The target was an acyltransferase from an unclassified Cryobacterium, or possibly one domain of it. Its binding site consisted mostly of loops, with a few strand residues among them.

Target sequence: MGIAVDRDGTLNIGEHVFLNQGVSIAARTTITIGDHTKIADLVTIQDTNYHRVSPDEPVVSAPITIGRNVWLGRLSIISPGVTIGDNAVVAAGSIVTKDVMPNTVVAGTPAKFLRSFTTPPGWVRD

The starting design, an 82-residue minibinder: SNNPEITEEELEKAMKSKKEAKELAKSFAKKLREAGMELNRHNLKSIMDFFARKYPKYQNEESIKKMKELYELIAKELGLPQ

Computed backbone of the complex, before any changes:
Amino acid sequence: MGIAVDRDGTLNIGEHVFLNQGVSIAARTTITIGDHTKIADLVTIQDTNYHRVSPDEPVVSAPITIGRNVWLGRLSIISPGVTIGDNAVVAAGSIVTKDVMPNTVVAGTPAKFLRSFTTPPGWVRD
Amino acid sequence: SNNPEITEEELEKAMKSKKEAKELAKSFAKKLREAGMELNRHNLKSIMDFFARKYPKYQNEESIKKMKELYELIAKELGLPQ
Repeated sequence: MGIAVDRDGTLNIGEHVFLNQGVSIAARTTITIGDHTKIADLVTIQDTNYHRVSPDEPVVSAPITIGRNVWLGRLSIISPGVTIGDNAVVAAGSIVTKDVMPNTVVAGTPAKFLRSFTTPPGWVRD
Repeated sequence: SNNPEITEEELEKAMKSKKEAKELAKSFAKKLREAGMELNRHNLKSIMDFFARKYPKYQNEESIKKMKELYELIAKELGLPQ
């Protein structure tokens, strides 16, 4: 597991967060992970691209907010500036480049909406 | 295909006009239905809270009241019980 917090970066990890083997987190701005979130093997959470695409474009760095009770599937990648809503599921191997609404499942490269589901208040994924 | 989304421009218009709020509620409810989302009031509130956090200039008391009104309009359009 590799955690790199830049001098000006902040990493906020909530209570009862599970981080499996090989998770990589790089915070140049702010990464927040809500309570009860489960992060599976080899997930990458990186709030900066480190390099510009072209001389006329800035380096993209923007905060990542991962909500409460989220499930990030094995080998998924969370891109700069993404907000993941509470209870969301990111399927294994997905590359998340846009926000994920609460109580939804997304999958693919790039990740797309698959379906939604309901939860009672306070539900925690076991 | 279409991710249900409320843009900042749509929200700004809805915060300033009841007519715009009703129009946004209709269009967003339609997007939620077309995406196949099944919702209860609790989960709809989570969606509205998600967008409220995304656009921080609406964190004041007046905006919070109007966000609650928009939530109620969307719930009505979706036919969600009280």

All structures and binding outcomes here came from computation rather than experiment. In what follows, residues numbered below 60 are the binder's, and higher ones are the target's.

The binder's third helix supplied most of the starting interface. Phe50 lay across target Thr83, Gly85, Asp99, Val100 and Pro102, Ser46 met Pro102, Ile47 met Met101, and Lys54 paired with Asp99. His42 and Asn43 faced the target loop from Thr118 to Pro121. Each trial made swaps in the working design, the best so far, and only improvements were carried forward.

Trial 1 made the loop swaps M37N/N40Q. Met37 had rested against target Thr104, Phe113 and Ser116, while Asn40 grazed Thr118 and Thr119. Predicted binding was reduced. Asn37 hydrogen-bonded to Ser116 but left Thr104 and Phe113, and Glu38 lost its backbone bond to Ser116. A short amide probably replaced methionine's nonpolar packing poorly.

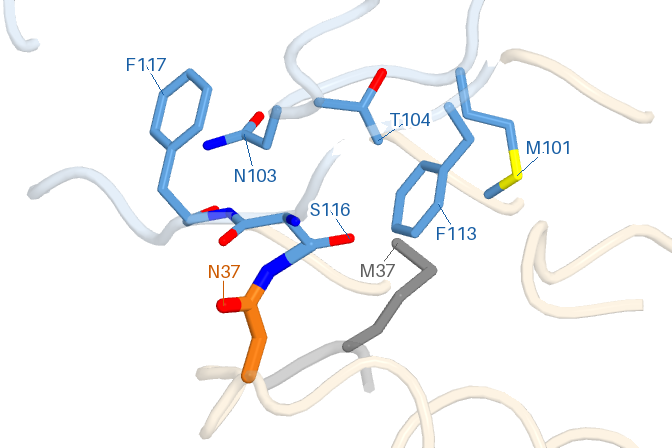
M37N is shown with the old side chain gray, the new one orange, and target residues including Thr104, Phe113 and Ser116 blue. Throughout, dashed lines are the polar contacts of just the one model drawn; the text counts only contacts that most of the models share.

Trial 2 tested N3F/L32G, where Asn3 had brushed target Phe113 and Leu32 had brushed Met101. Predicted binding was essentially unchanged. Phe3 settled against Met101, Thr104 and Phe113, but Met37 let go of Phe113 and Ser116, so gains and losses may have cancelled.

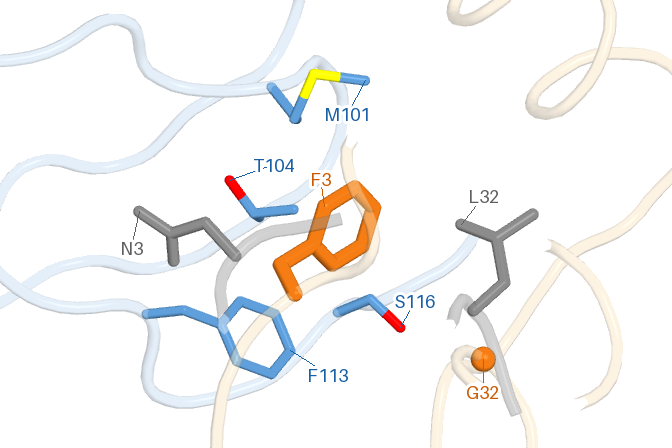
N3F/L32G is shown with target Met101, Thr104, Phe113 and Ser116.

Trial 3 made N40F alone, replacing the loop asparagine that skimmed target Thr118 and Thr119. The variant was predicted to bind worse. It could not be placed reliably on the target, so contacts offered no explanation.

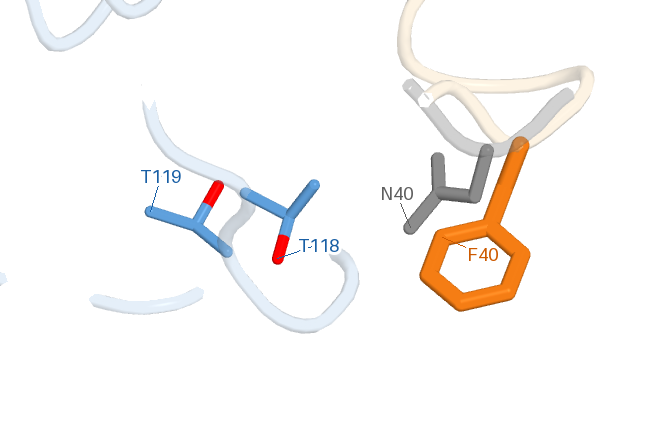
N40F is shown with target Thr118 and Thr119.

Trial 4 combined F28W/N40D/K54Y. Phe28 had lightly touched target Met101, Asn40 had bordered Thr118 and Thr119, and Lys54 had formed a salt bridge with Asp99. By the model, binding became far less likely. The bound arrangement was uncertain, though removing the positive charge opposite Asp99 plausibly contributed.

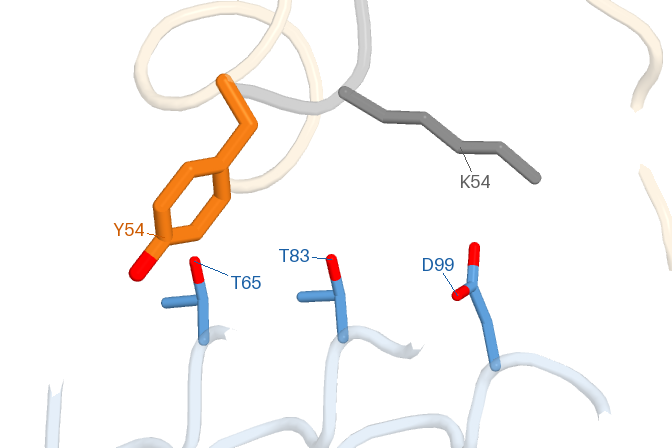
K54Y is overlaid on the earlier design's pose, beside target Thr65, Thr83 and Asp99.

Trial 5, M37V/F50M, changed the methionine lying on target Thr104, Phe113 and Ser116 and the ring between Thr83 and Pro102. The pair was computed to be unfavorable. Val37 no longer reached Thr104, and Met50 missed Gly85, suggesting that both covered their patches less fully.

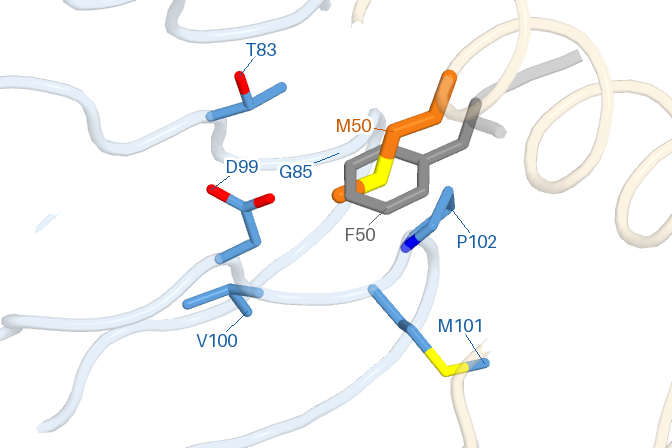
F50M is shown with target Thr83, Gly85 and Asp99 through Pro102.

Trial 6, F28L/F51D, replaced two helical phenylalanines at the fringe of target Met101. Predicted binding was greatly reduced, and no dependable placement emerged. A charge at position 51 may have disturbed the binder's own hydrophobic packing.

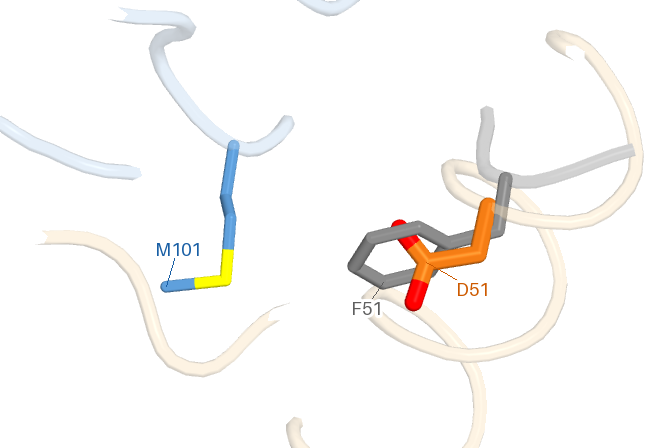
F51D is shown with target Met101.

Trial 7 introduced P4M/H42N, where Pro4 had contacted target Met101 and His42 had contacted Pro121. The variant was predicted to bind better and became the working design. Met4 spanned Met101 and Phe113, while Asn42 kept Pro121 and hydrogen-bonded to the Thr119 backbone. Longer nonpolar reach, the added bond, or both could have helped.

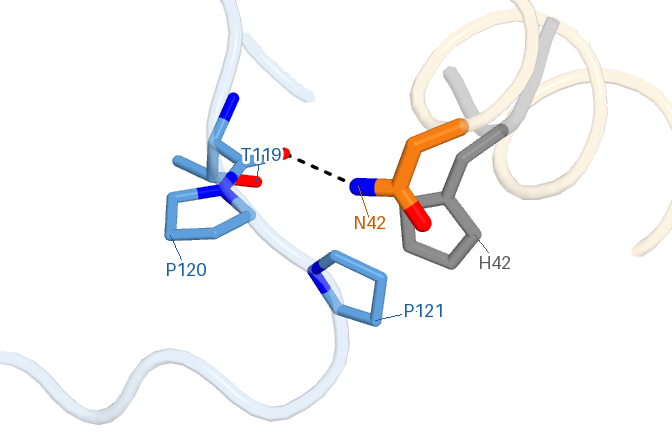
H42N is shown with target Thr119, Pro120 and Pro121.

Trial 8 tested E38D/F50Y/F51L. Glu38 had touched target Phe117 and bonded through its backbone to Ser116, Phe50 had covered the Thr83 patch, and Phe51 had leaned on Met101. Predicted binding stayed about the same. Asp38 kept the backbone bond and Tyr50 most of the ring's contacts, while Leu51 left Met101. The retained interactions apparently sufficed.

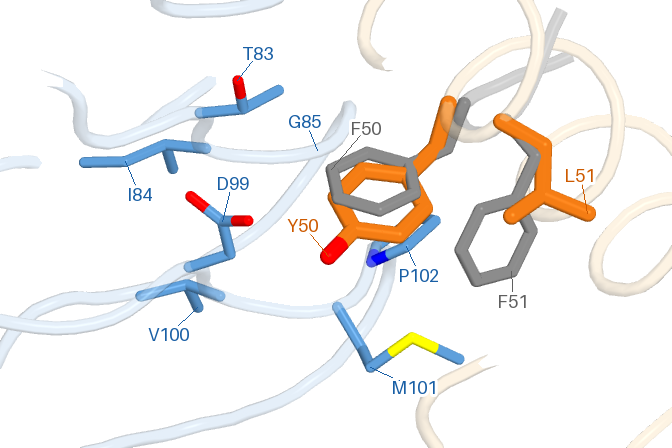
F50Y/F51L is shown with target Thr83 through Gly85 and Asp99 through Pro102.

Trial 9 made E38D/N43F/R53K. Glu38 had contacted target Ser116 and Phe117, Asn43 had sat against Asn103, and Arg53 had paired with Asp86. Binding was less likely, by the model. Phe43 reached Asn103 and Ser116, but Lys53 found no stable partner, and Asn42 lost its bond to Thr119. The bulky ring perhaps unsettled this polar region.

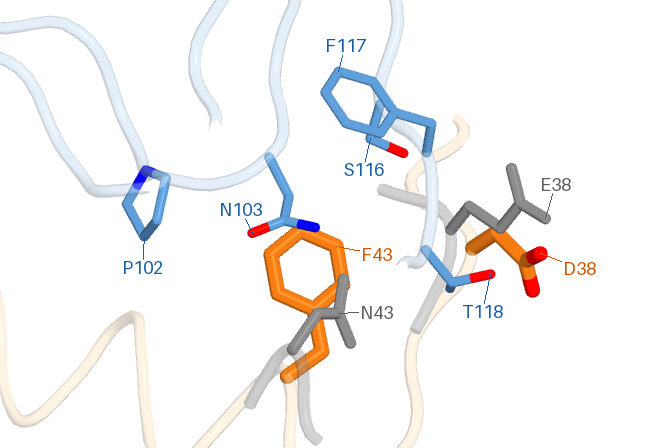
N43F/E38D is shown with target Asn103, Ser116, Phe117 and Thr118.

Trial 10, F28Y, added a hydroxyl to a second-helix ring that only grazed target Met101. Predicted binding was improved, and the swap was kept. Tyr28 touched Met101 just as lightly, so the contacts did not explain the gain.

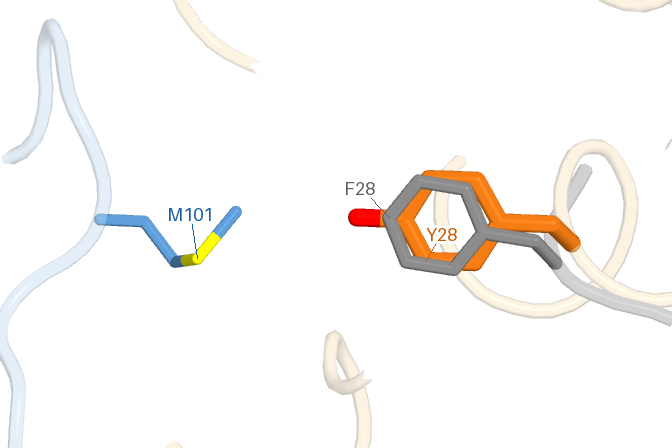
F28Y is shown with target Met101.

Trial 11 tested A35L/G36L/L39V, at residues marginally touching target Phe113, Ser116 and Thr118, respectively. The set was computed to be strongly unfavorable. The contacts stayed marginal and gave no explanation. Glycine permits backbone angles that leucine resists, so loop strain was one possibility.

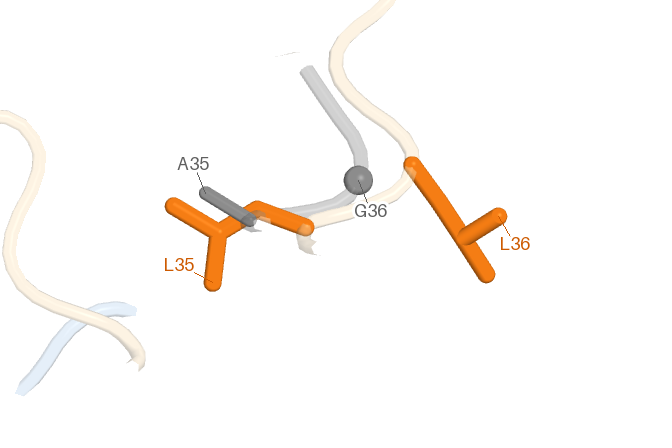
A35L/G36L is shown, with no target residue near enough to draw.

Trial 12 combined N43A/F50Y. Asn43 had touched target Asn103 and Thr118 and hydrogen-bonded to Thr119, while Phe50 covered the Thr83 patch. The variant was predicted to bind worse. Ala43 lost those hydrogen bonds, and Tyr50 lost Gly85 and Asp99. Since tyrosine had been tolerated in trial 8, the missing amide was the likelier cause.

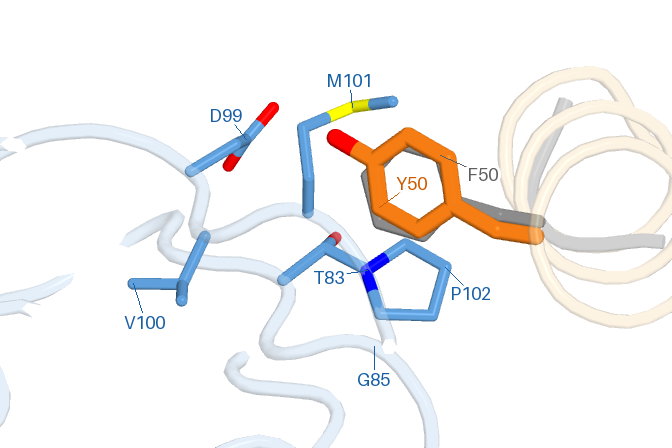
F50Y is shown with target Thr83, Gly85 and Asp99 through Pro102.

Trial 13 made M4L/F51M. Both old residues had rested on target Met101, and Met4 also on Phe113. Predicted binding was reduced. The replacements kept those partners, although Arg53 lost its salt bridge to Asp86. Altered side-chain shapes may have shifted the third helix.

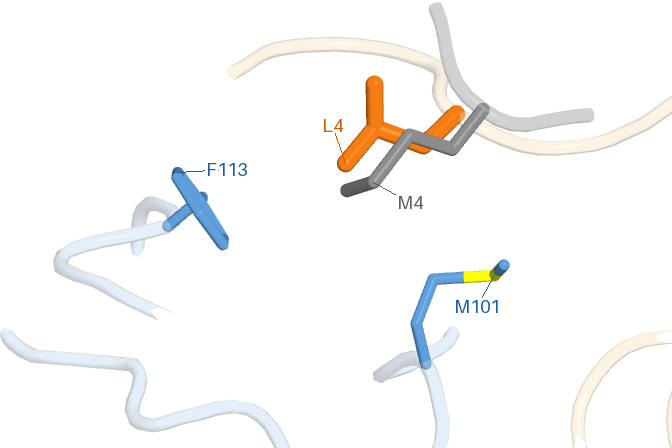
M4L is shown with target Met101 and Phe113.

Trial 14, F51G/K54R, changed the ring on target Met101 and the lysine paired with Asp99. The variant was predicted to bind far worse. Arg54 preserved the salt bridge, but Gly51 left Met101, Ile47 left Pro102, and Phe50 left Asp99. Glycine, which removes bulk and tends to weaken helices, was the more probable cause.

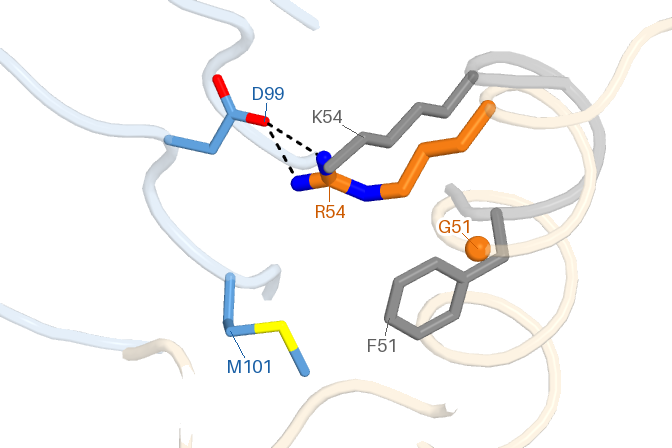
K54R/F51G is shown with target Asp99 and Met101.

Trial 15 introduced E5T/K31R/E38K. Glu5 had sat near the likewise negative target Asp99, Lys31 had lacked a lasting target contact, and Glu38 had bonded to Ser116 and touched Thr118. The swaps were computed to be favorable and entered the working design. Thr5 brushed Met101, Arg31 stayed off the target, and Lys38 kept the backbone bond. New hydrogen bonds joined Gly36 to Ser116, Asn42 to Thr119, and Asn43 to Asn103. Relief of charge repulsion may have helped, though no swap was isolated.

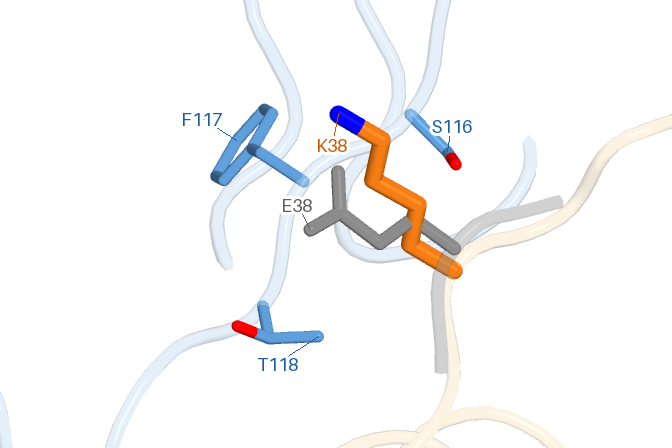
E38K is shown with target Ser116, Phe117 and Thr118.

Trial 16 tested L39V/N43D/R53E. Leu39 had skimmed target Thr118, Asn43 had bonded to Asn103 and the Phe117 and Thr119 backbones, and Arg53 had paired with Asp86. Predicted binding was sharply reduced. Asp43 kept Asn103 but lost the backbone bonds, while Val39 and Glu53 made no lasting contact. Aspartate lacks the amide's hydrogen-bond donor and glutamate would repel Asp86, so both plausibly hurt.

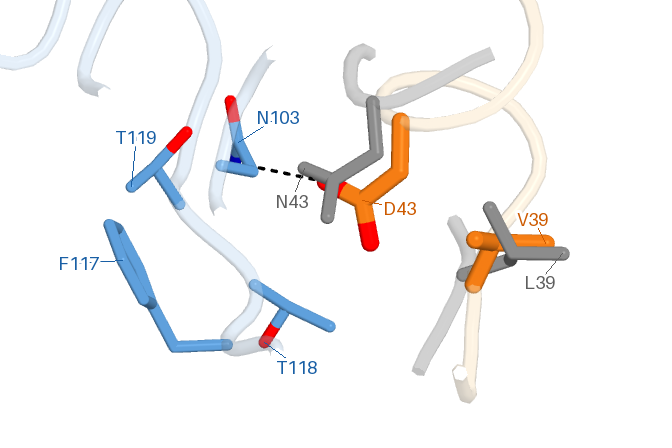
N43D/L39V is shown with target Asn103 and Phe117 through Thr119.

Trial 17 made G36L/K38E/N42K. The Gly36 and Lys38 backbones had bonded to target Ser116, while Asn42 bonded to Thr119 and Pro120 and touched Pro121. By the model, this variant was much less likely to bind. Glu38 held its bond, but Leu36 lost Ser116 and Lys42 retained only the Thr119 backbone. Larger side chains at 36 and 42 probably fitted poorly.

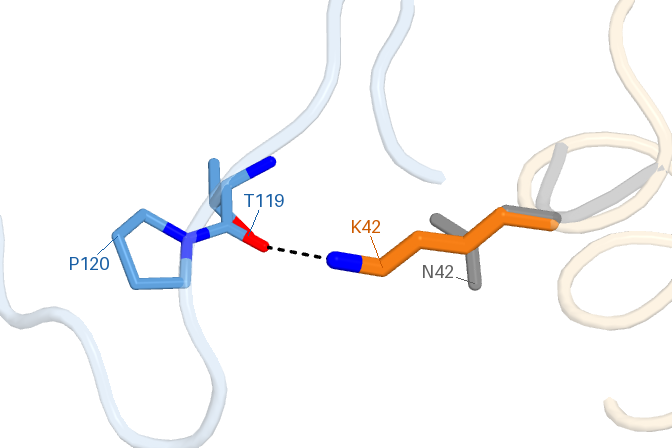
N42K is shown with target Thr119 and Pro120, the old binder overlaid on the new pose.

Trial 18, L39W/N42H, changed the leucine bordering target Thr118 and the asparagine bonded to Thr119 and Pro120. The pair was computed to be highly unfavorable. Trp39 gained no packing, His42 kept only Pro121, and Asn43 lost its bond to Phe117. With trial 7, this suggested a preference for asparagine at 42, although tryptophan's bulk could also have mattered.

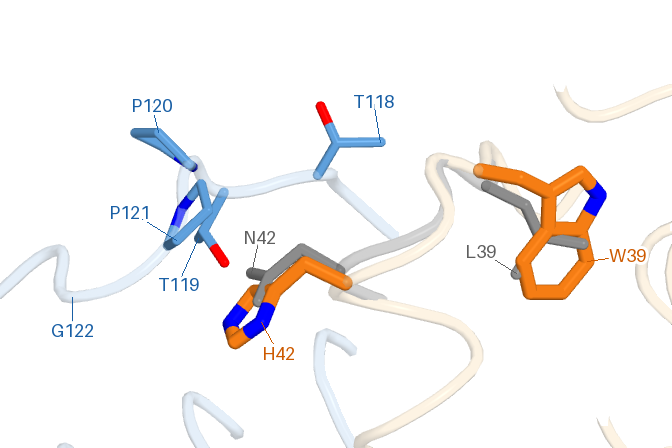
N42H/L39W is shown with target Thr118 through Gly122.

Trial 19 introduced A52P/R53K in the third helix. Ala52 had made no persistent target contact, and Arg53 had paired with Asp86. Predicted binding was improved, and both swaps were kept. Lys53 held the salt bridge and touched Thr65, and Lys54 gained Thr83, although Asn40 and Ile47 lost contacts. Pro52 stayed off the target. Because Lys53 had found no partner in trial 9, proline, which often bends helices, may have repositioned it.

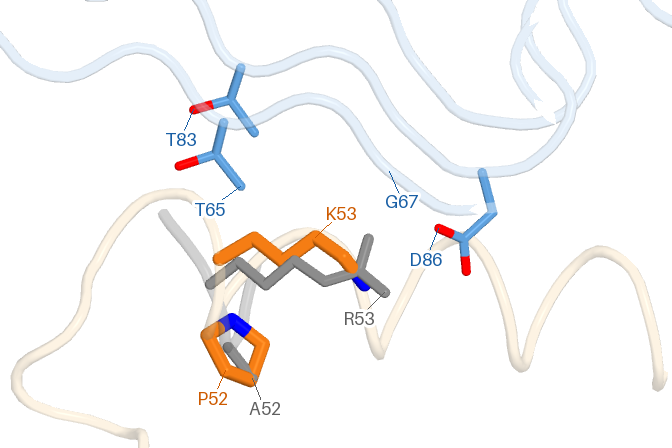
R53K/A52P is shown with target Thr65, Gly67, Thr83 and Asp86.

The best design overall carried P4M/E5T/F28Y/K31R/E38K/H42N/A52P/R53K. It was predicted to bind far better than the start, with a confidently modelled interface.

Final sequence: SNNMTITEEELEKAMKSKKEAKELAKSYAKRLREAGMKLNRNNLKSIMDFFPKKYPKYQNEESIKKMKELYELIAKELGLPQ

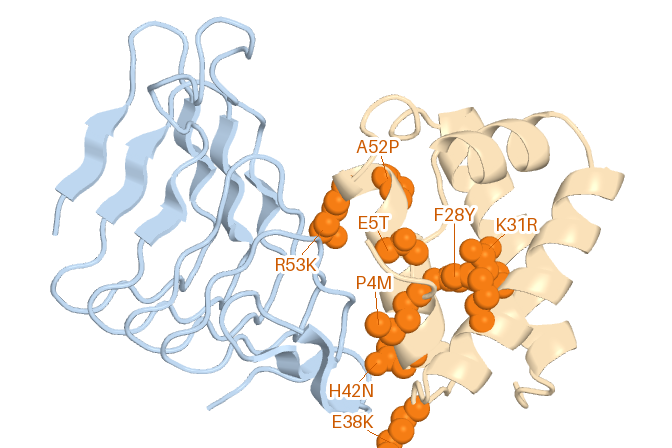
The final complex is shown with the target pale blue, the binder pale orange, and side chains differing from the start as orange spheres.

For this target, the predictions favored nonpolar cover around Met101, Pro102, Thr104 and Phe113, supplied by binder Met4, Met37, Ile47 and an aromatic ring at 50, with a large hydrophobic residue at 51. They favored asparagines at 42 and 43 for hydrogen bonds around target Thr119 and Asn103, and positive side chains at 53 and 54 opposite Asp86 and Asp99. Target Ser116 was held by the binder's backbone at Gly36 and position 38, where the bond survived different side chains. Tyrosine was preferred to phenylalanine at 28, for reasons the contacts did not reveal.

The predictions argued against acidic residues facing the target's aspartates, losing the amides at 40, 42 or 43, replacing Gly36 or Leu39, shortening Met37, and putting glycine or aspartate at 51. Most of these preferences were inferred from swaps made together, so they were less certain for any single position.